# Fitting a minibinder to a putative PIN family toxin

The surface this binder covers is formed by helices and loops of a putative PIN family toxin from Povalibacter. It is rich in aspartate and glutamate, with some basic side chains and a patch of aliphatic and aromatic ones.

Target sequence: MNAILPRLVLDTNVVLDCLVFRDPATRDLMTAIEARQVQVIVHQLAIDELERVLTYSQFRLAADAQRLVLDRYLAAATQMEMPTGFSREALLLPPGFPPCRDTDDEPFLALAYHARADGLVTKDKAVLKLRRKAMKFGVRILASYEHFDTPAPPPGNRPPHLRR

Starting design, a minibinder of 68 residues: MEIEMNPENIYIDIRFMRRYLRRQLDDSEDGERRARLRAMIRKLRRLRDAMPDMSVEDAYAYLEEIMQ

The binder lays its first helix across this surface, and its second helix adds an arginine. All structures and binding effects here come from computation, and none is a measurement. Each candidate makes substitutions in the incumbent, the best binder so far, and is compared with it.

## 1. D13V and D26Y

Binder D13 forms a salt bridge with target R52 and both hydrogen-bonds to and rests against target Y56. Binder D26 touches target K125, near the like charge of target D124. What happens when both lose their charge?

Result: The candidate is far inferior by the score. It has no reliable modelled placement, so its contacts cannot be read, and neither substitution can be blamed alone.

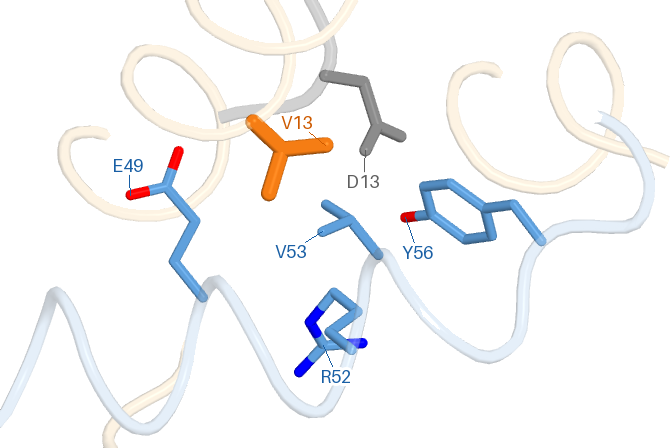
D13V, with the old side chain gray, the new one orange, and target E49, R52, V53 and Y56 blue. Dashes in these pictures mark polar contacts in a single prediction; the discussion ignores those that don't recur across predictions.

## 2. F16T and R23Q

Binder F16 nestles among target T12, N13, L16, V53, Y56 and F59. Binder R23 pairs with target D17 and lies against the similarly charged target K123. How do smaller, neutral polar residues fare?

Result: The pair is predicted to weaken binding. The binder shifts, T16 touches only target Y56, and Q23 finds no lasting partner. Lost aromatic packing is a plausible cause, though the two effects are not separated.

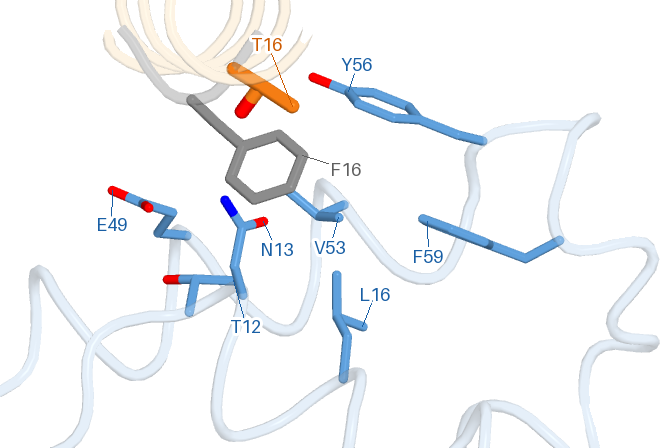
F16T beside target T12, N13, L16, V53, Y56 and F59.

## 3. Y20H

Binder Y20, in the first helix, leans on target F59. What does a smaller, more polar ring do here?

Result: The score is about level, and the incumbent stays. H20 makes no persistent target contact, suggesting that the tyrosine's packing contributes little.

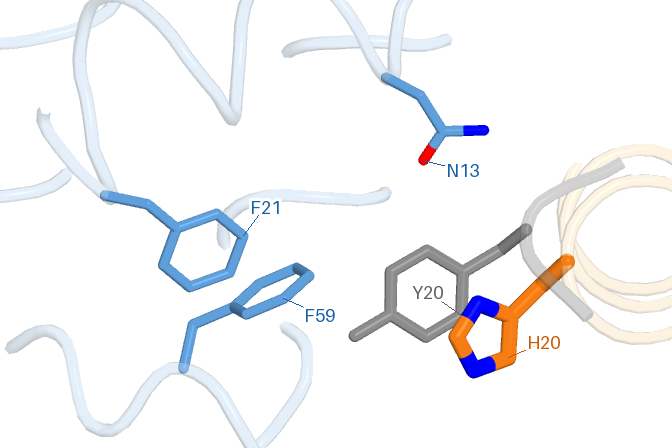
Y20H near target N13, F21 and F59.

## 4. I12Y

Binder I12 lies against target E49 and R52. How does a larger, aromatic side chain suit this spot?

Result: This candidate is inferior by the score. Y12 packs against and hydrogen-bonds to target R88 instead, the binder shifts, and its R48 loses a salt bridge to target D104. The ring may fit poorly where isoleucine sits.

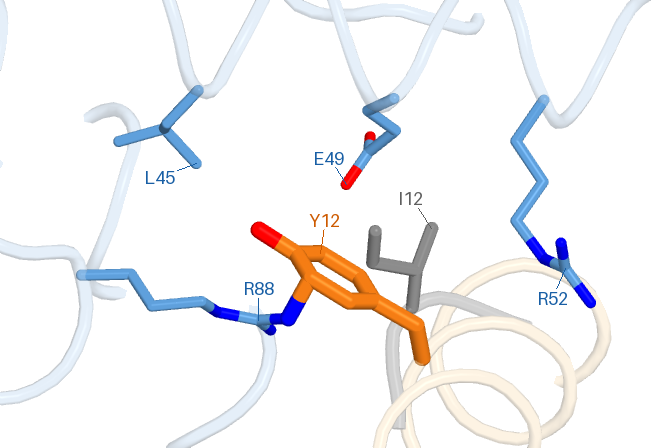
I12Y with target L45, E49, R52 and R88.

## 5. I12D

What if binder I12, resting on the charged target residues E49 and R52, takes a negative charge itself?

Result: Binding is predicted to weaken. D12 gains a salt bridge to target R88 but gives up the original packing. Since tyrosine also loses it, nonpolar contact with the carbon stems of target E49 and R52 probably matters.

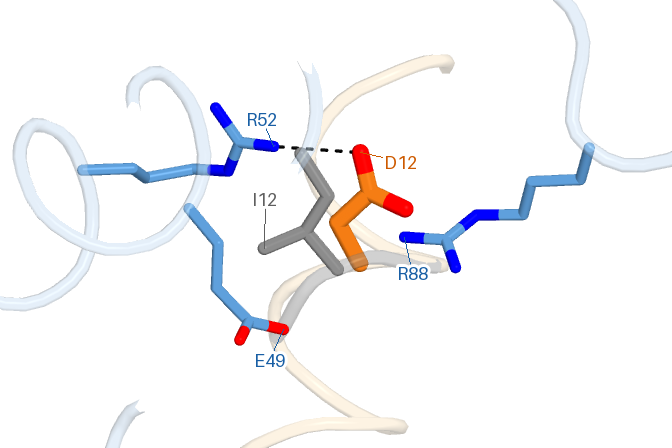
I12D with target E49, R52 and R88.

## 6. Y20I

Binder Y20 meets the aromatic target F59. What follows when a branched aliphatic residue takes its place?

Result: Predicted binding is essentially unchanged, and Y20 stays. I20 only grazes target Q58. As with histidine, the contact with target F59 appears dispensable.

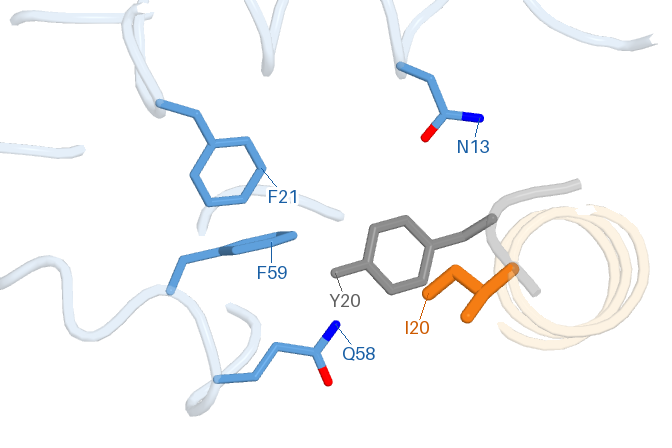
Y20I near target N13, F21, Q58 and F59.

## 7. R23V

Binder R23 has a salt bridge to target D17 while pressing against positive target K123. How does a short, uncharged valine compare?

Result: The candidate is superior by the score and becomes the incumbent, carrying R23V forward. V23 still touches target K123, and relief of charge repulsion may outweigh the lost salt bridge. Rearrangements could also contribute: binder R19 gains a salt bridge to target D11 and loses its hydrogen bond to the backbone of target D104, while binder R22 releases target D102.

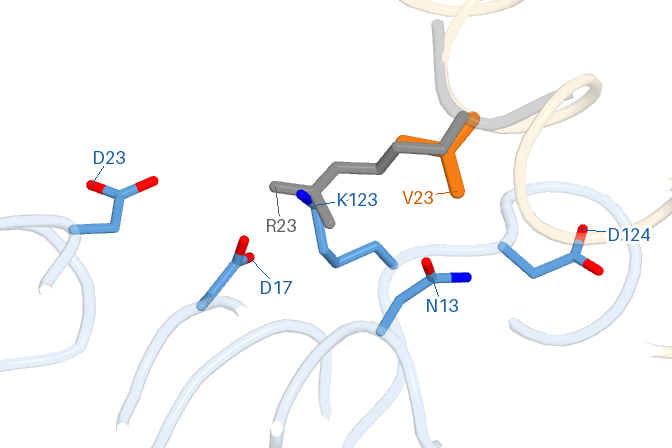
R23V among target N13, D17, D23, K123 and D124.

## 8. M17Y

Binder M17, also in the first helix, rests on target Y56. Does it matter if a ring replaces this flexible chain?

Result: The score hardly moves, so M17 remains. Y17 lies against the same target tyrosine, and either side chain seems able to supply that packing.

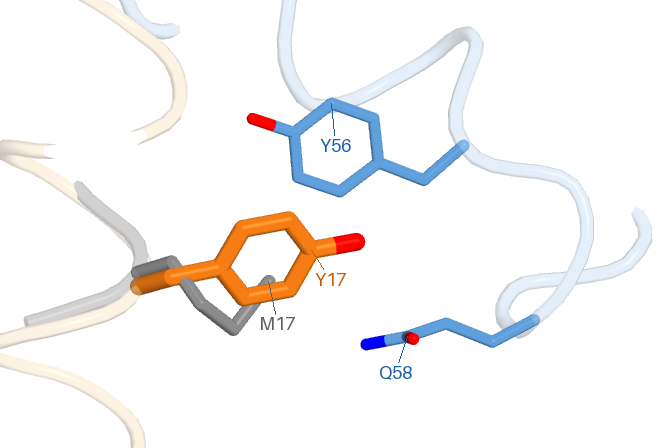
M17Y beside target Y56 and Q58.

## 9. D13E and R19Y

Binder D13 engages target R52 and Y56, while binder R19 bridges target D11 and E49 and touches target F108. What comes of lengthening the acid and exchanging the arginine for tyrosine?

Result: Together they are predicted to weaken binding greatly. No dependable bound arrangement emerges, so contacts cannot explain the loss or divide it between the substitutions.

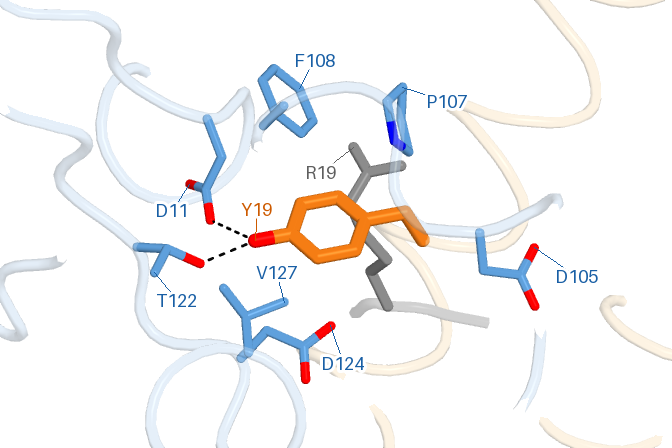
R19Y near target D11, D105, P107, F108 and D124.

## 10. R19W

Binder R19 places its positive charge between target D11 and E49, alongside target F108. How does the broad, neutral ring of tryptophan fare there?

Result: By the score, it is far inferior. W19 rests on target D124 with none of the arginine's contacts, and binder V23 leaves target K123. This acidic site likely favors a positive charge, and the ring's bulk may add to the cost.

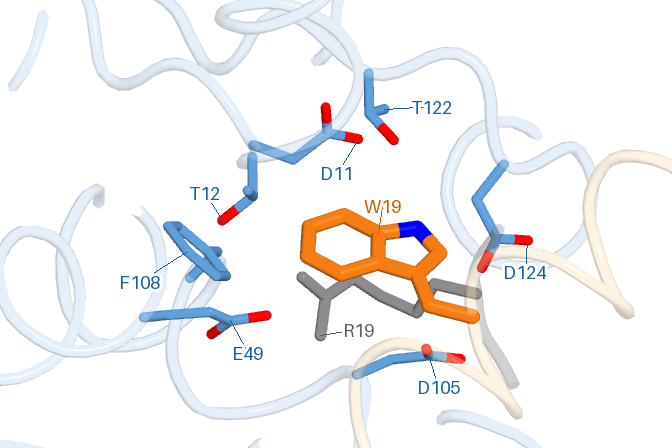
R19W among target D11, E49, D105, F108 and D124.

## 11. R19Y and R48K

Binder R19 pairs with target D11 and E49, and binder R48 reaches from the second helix to target D102 and D104. What if the first loses its charge while the second keeps it as lysine?

Result: The combination is predicted to weaken binding. Y19 touches target N13 and D124, while K48 keeps the salt bridge to target D104 but not to D102. Losing the charge at position 19 is a likely cause, as with tryptophan, but lysine's share is unknown.

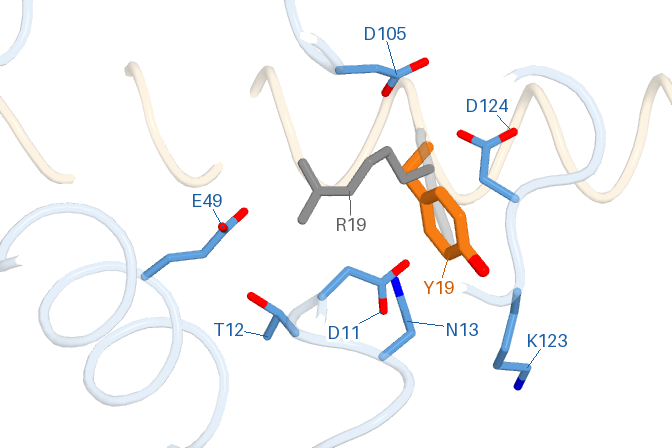
R19Y among target D11, N13, E49, D105 and D124.

## 12. F16H and R48M

In the incumbent, F16 contacts target T12, N13, L16, E49, V53 and Y56, and binder R48 pairs with target D102 and D104. What do a polar ring and an uncharged chain make of these sites?

Result: The candidate proves far inferior by the score. H16 retains only target V53 and Y56, M48 just brushes target D104, and binder R19 loses target E49 and F108 while gaining D105. Reduced packing and lost charge pairing may both contribute.

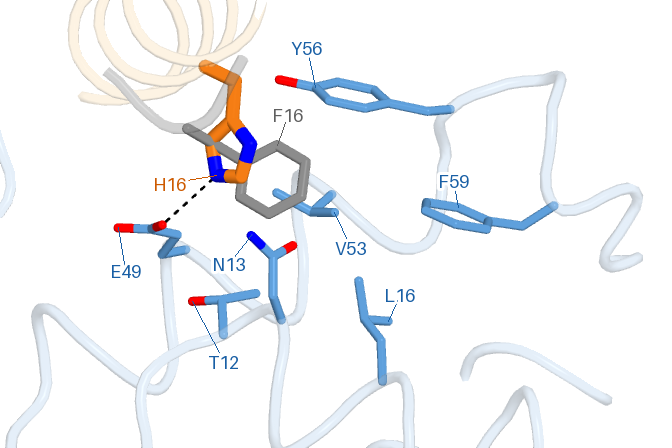
F16H beside target T12, N13, L16, E49, V53 and Y56.

## 13. E64Q and M67L

Binder E64 and M67 sit in the third helix, without lasting target contacts. What is the effect of neutralizing one and changing the other to leucine?

Result: The pair is predicted to strengthen binding, and both substitutions join R23V in the new incumbent. Neither new residue steadily touches the target, so contacts do not explain the gain. Less negative charge might suit an acidic partner, but neither substitution is tested alone.

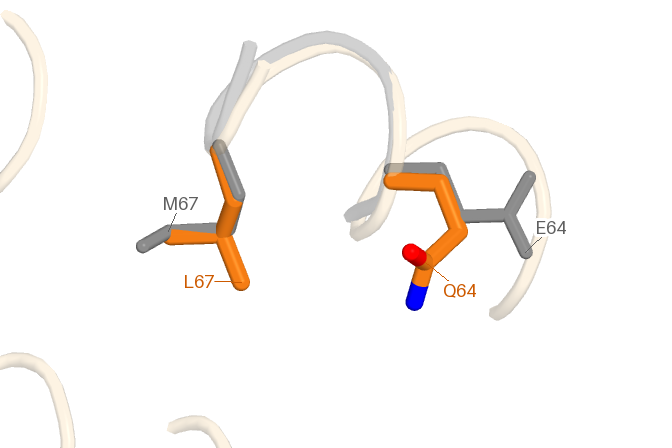
E64Q and M67L, with no target residue close enough to draw.

## 14. D13M

Binder D13 uses its carboxylate to engage target R52 and Y56. How does a longer, nonpolar methionine compare?

Result: Binding is predicted to weaken sharply. M13 settles against target V53 without the salt bridge or hydrogen bond. Binder F16 also loses target Y56, and binder R18 its salt bridge to target D104. The aspartate's polar contacts probably help hold the helix in position.

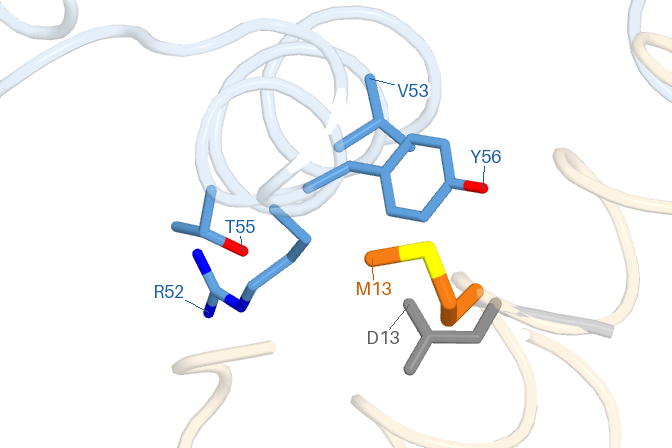
D13M with target R52, V53, T55 and Y56.

## 15. F16T

Binder F16 spans the patch from target T12, N13 and L16 to E49, V53 and Y56. What does threonine do as a lone substitution?

Result: It is far inferior by the score. T16 touches target V53 and Y56 and hydrogen-bonds to the latter, but leaves the rest of the patch. The new bond apparently cannot replace the broad packing that every candidate altered at this position loses.

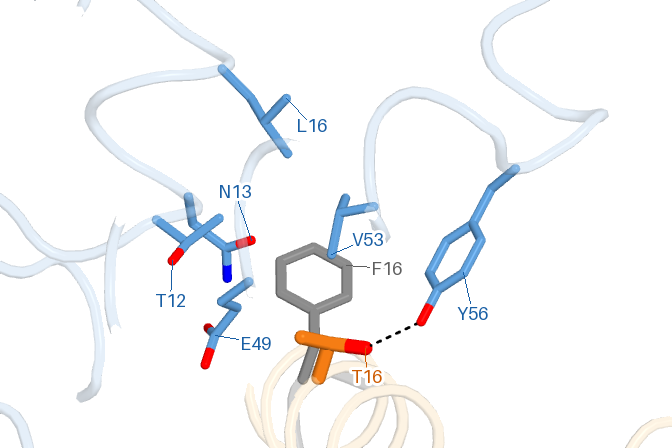
F16T beside target T12, N13, L16, E49, V53 and Y56.

## 16. M17Y and E29D

Binder M17 lies on target Y56, while binder E29, in a loop, has no regular target partner. What happens with a ring at the first position and a shorter acid at the second?

Result: The candidate roughly ties with the incumbent and is not kept. Y17 holds target Y56 and adds packing and a hydrogen bond with target Q58, while binder D29 remains unengaged. Binder F16 loses target E49, which may offset any gain.

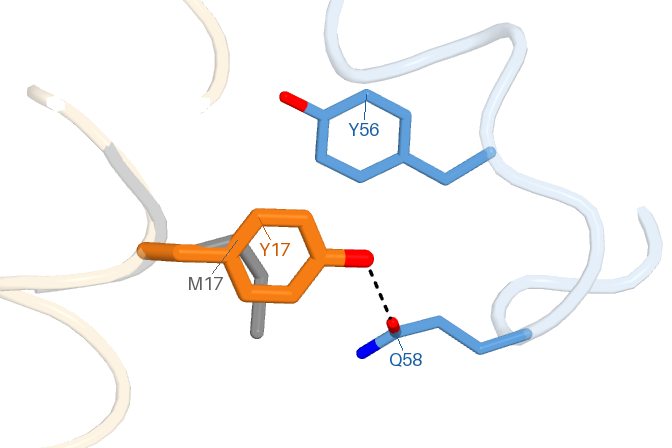
M17Y with target Y56 and Q58.

## 17. M17Y

With Q64 and L67 in place, binder M17 still rests on target Y56. How does tyrosine alone fare in this setting?

Result: Predicted binding stays about the same, and so the incumbent stands. Y17 touches target Y56 and hydrogen-bonds to target Q58, while binder F16 again loses target E49. An added hydrogen bond need not bring a net benefit.

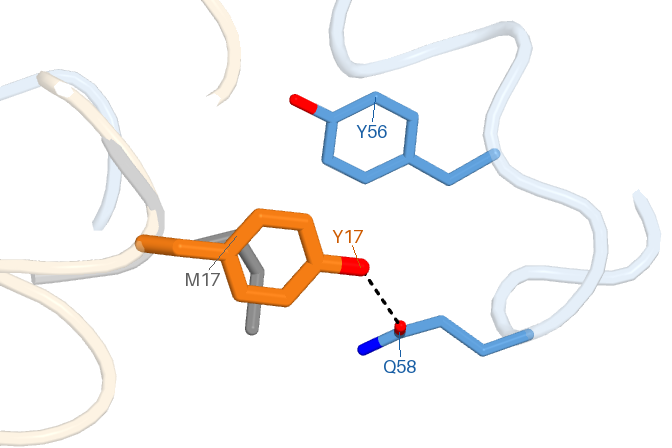
M17Y next to target Y56 and Q58.

## 18. V23Q

Binder V23 sits against target K123. What changes with glutamine, also neutral but longer and polar?

Result: The substitution is predicted to weaken binding. Q23 still touches target K123, but binder R19 loses its salt bridge to target D11, even as binder E8 gains one to target R88. Neutrality alone seems insufficient, and the compact valine may help neighboring R19 settle into place.

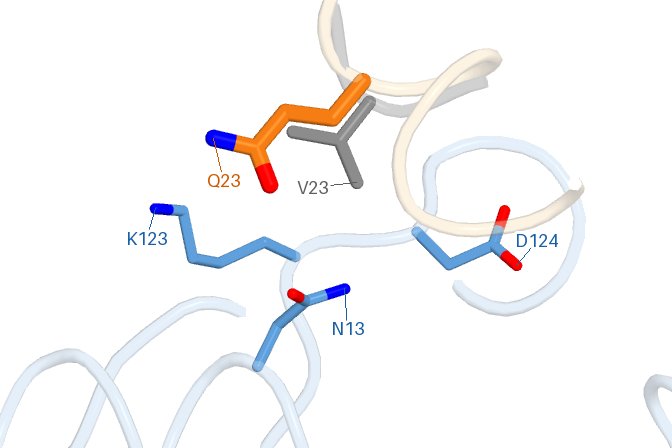
V23Q near target N13, K123 and D124.

## The final design and what the target favors

The best design is candidate 13, carrying R23V, E64Q and M67L. It is far superior to the start by the score, and its interface is predicted with moderate confidence.

Final sequence: MEIEMNPENIYIDIRFMRRYLRVQLDDSEDGERRARLRAMIRKLRRLRDAMPDMSVEDAYAYLQEILQ

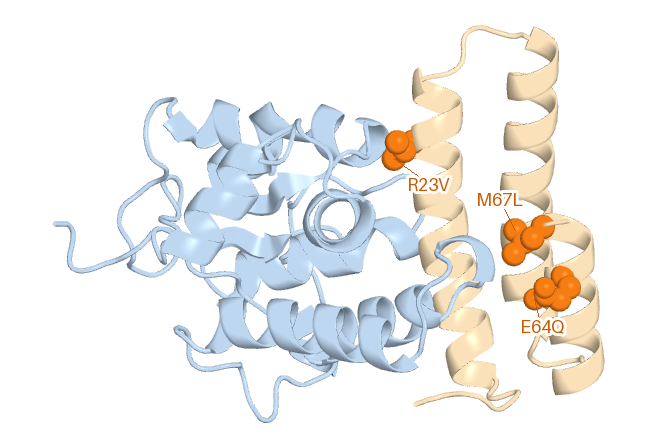
The whole final complex, with the target pale blue, the binder pale orange, and the side chains changed by R23V, E64Q and M67L as orange spheres.

The predictions favor a helix that combines close packing with positive charge. On the binder, position 16 calls for phenylalanine, spread across the patch around target L16, V53 and Y56. Position 13 favors aspartate for target R52 and Y56, and position 19 arginine for target D11 and E49. Binder R15, R18, R22 and R48 meet target acids too, though none is tested alone.

Branched nonpolar residues are preferred at binder positions 12 and 23: isoleucine against target E49 and R52, and valine against target K123. Binder positions 17 and 20 tolerate the replacements tried, and Q64 with L67 is favored as a pair away from the interface.

The predictions argue against smaller polar residues at binder position 16, nonpolar ones at 13, aromatic rings at 19, tyrosine or aspartate at 12, and arginine or glutamine at 23. A new hydrogen bond or salt bridge is not expected to help when it costs the packing at 12 or 16.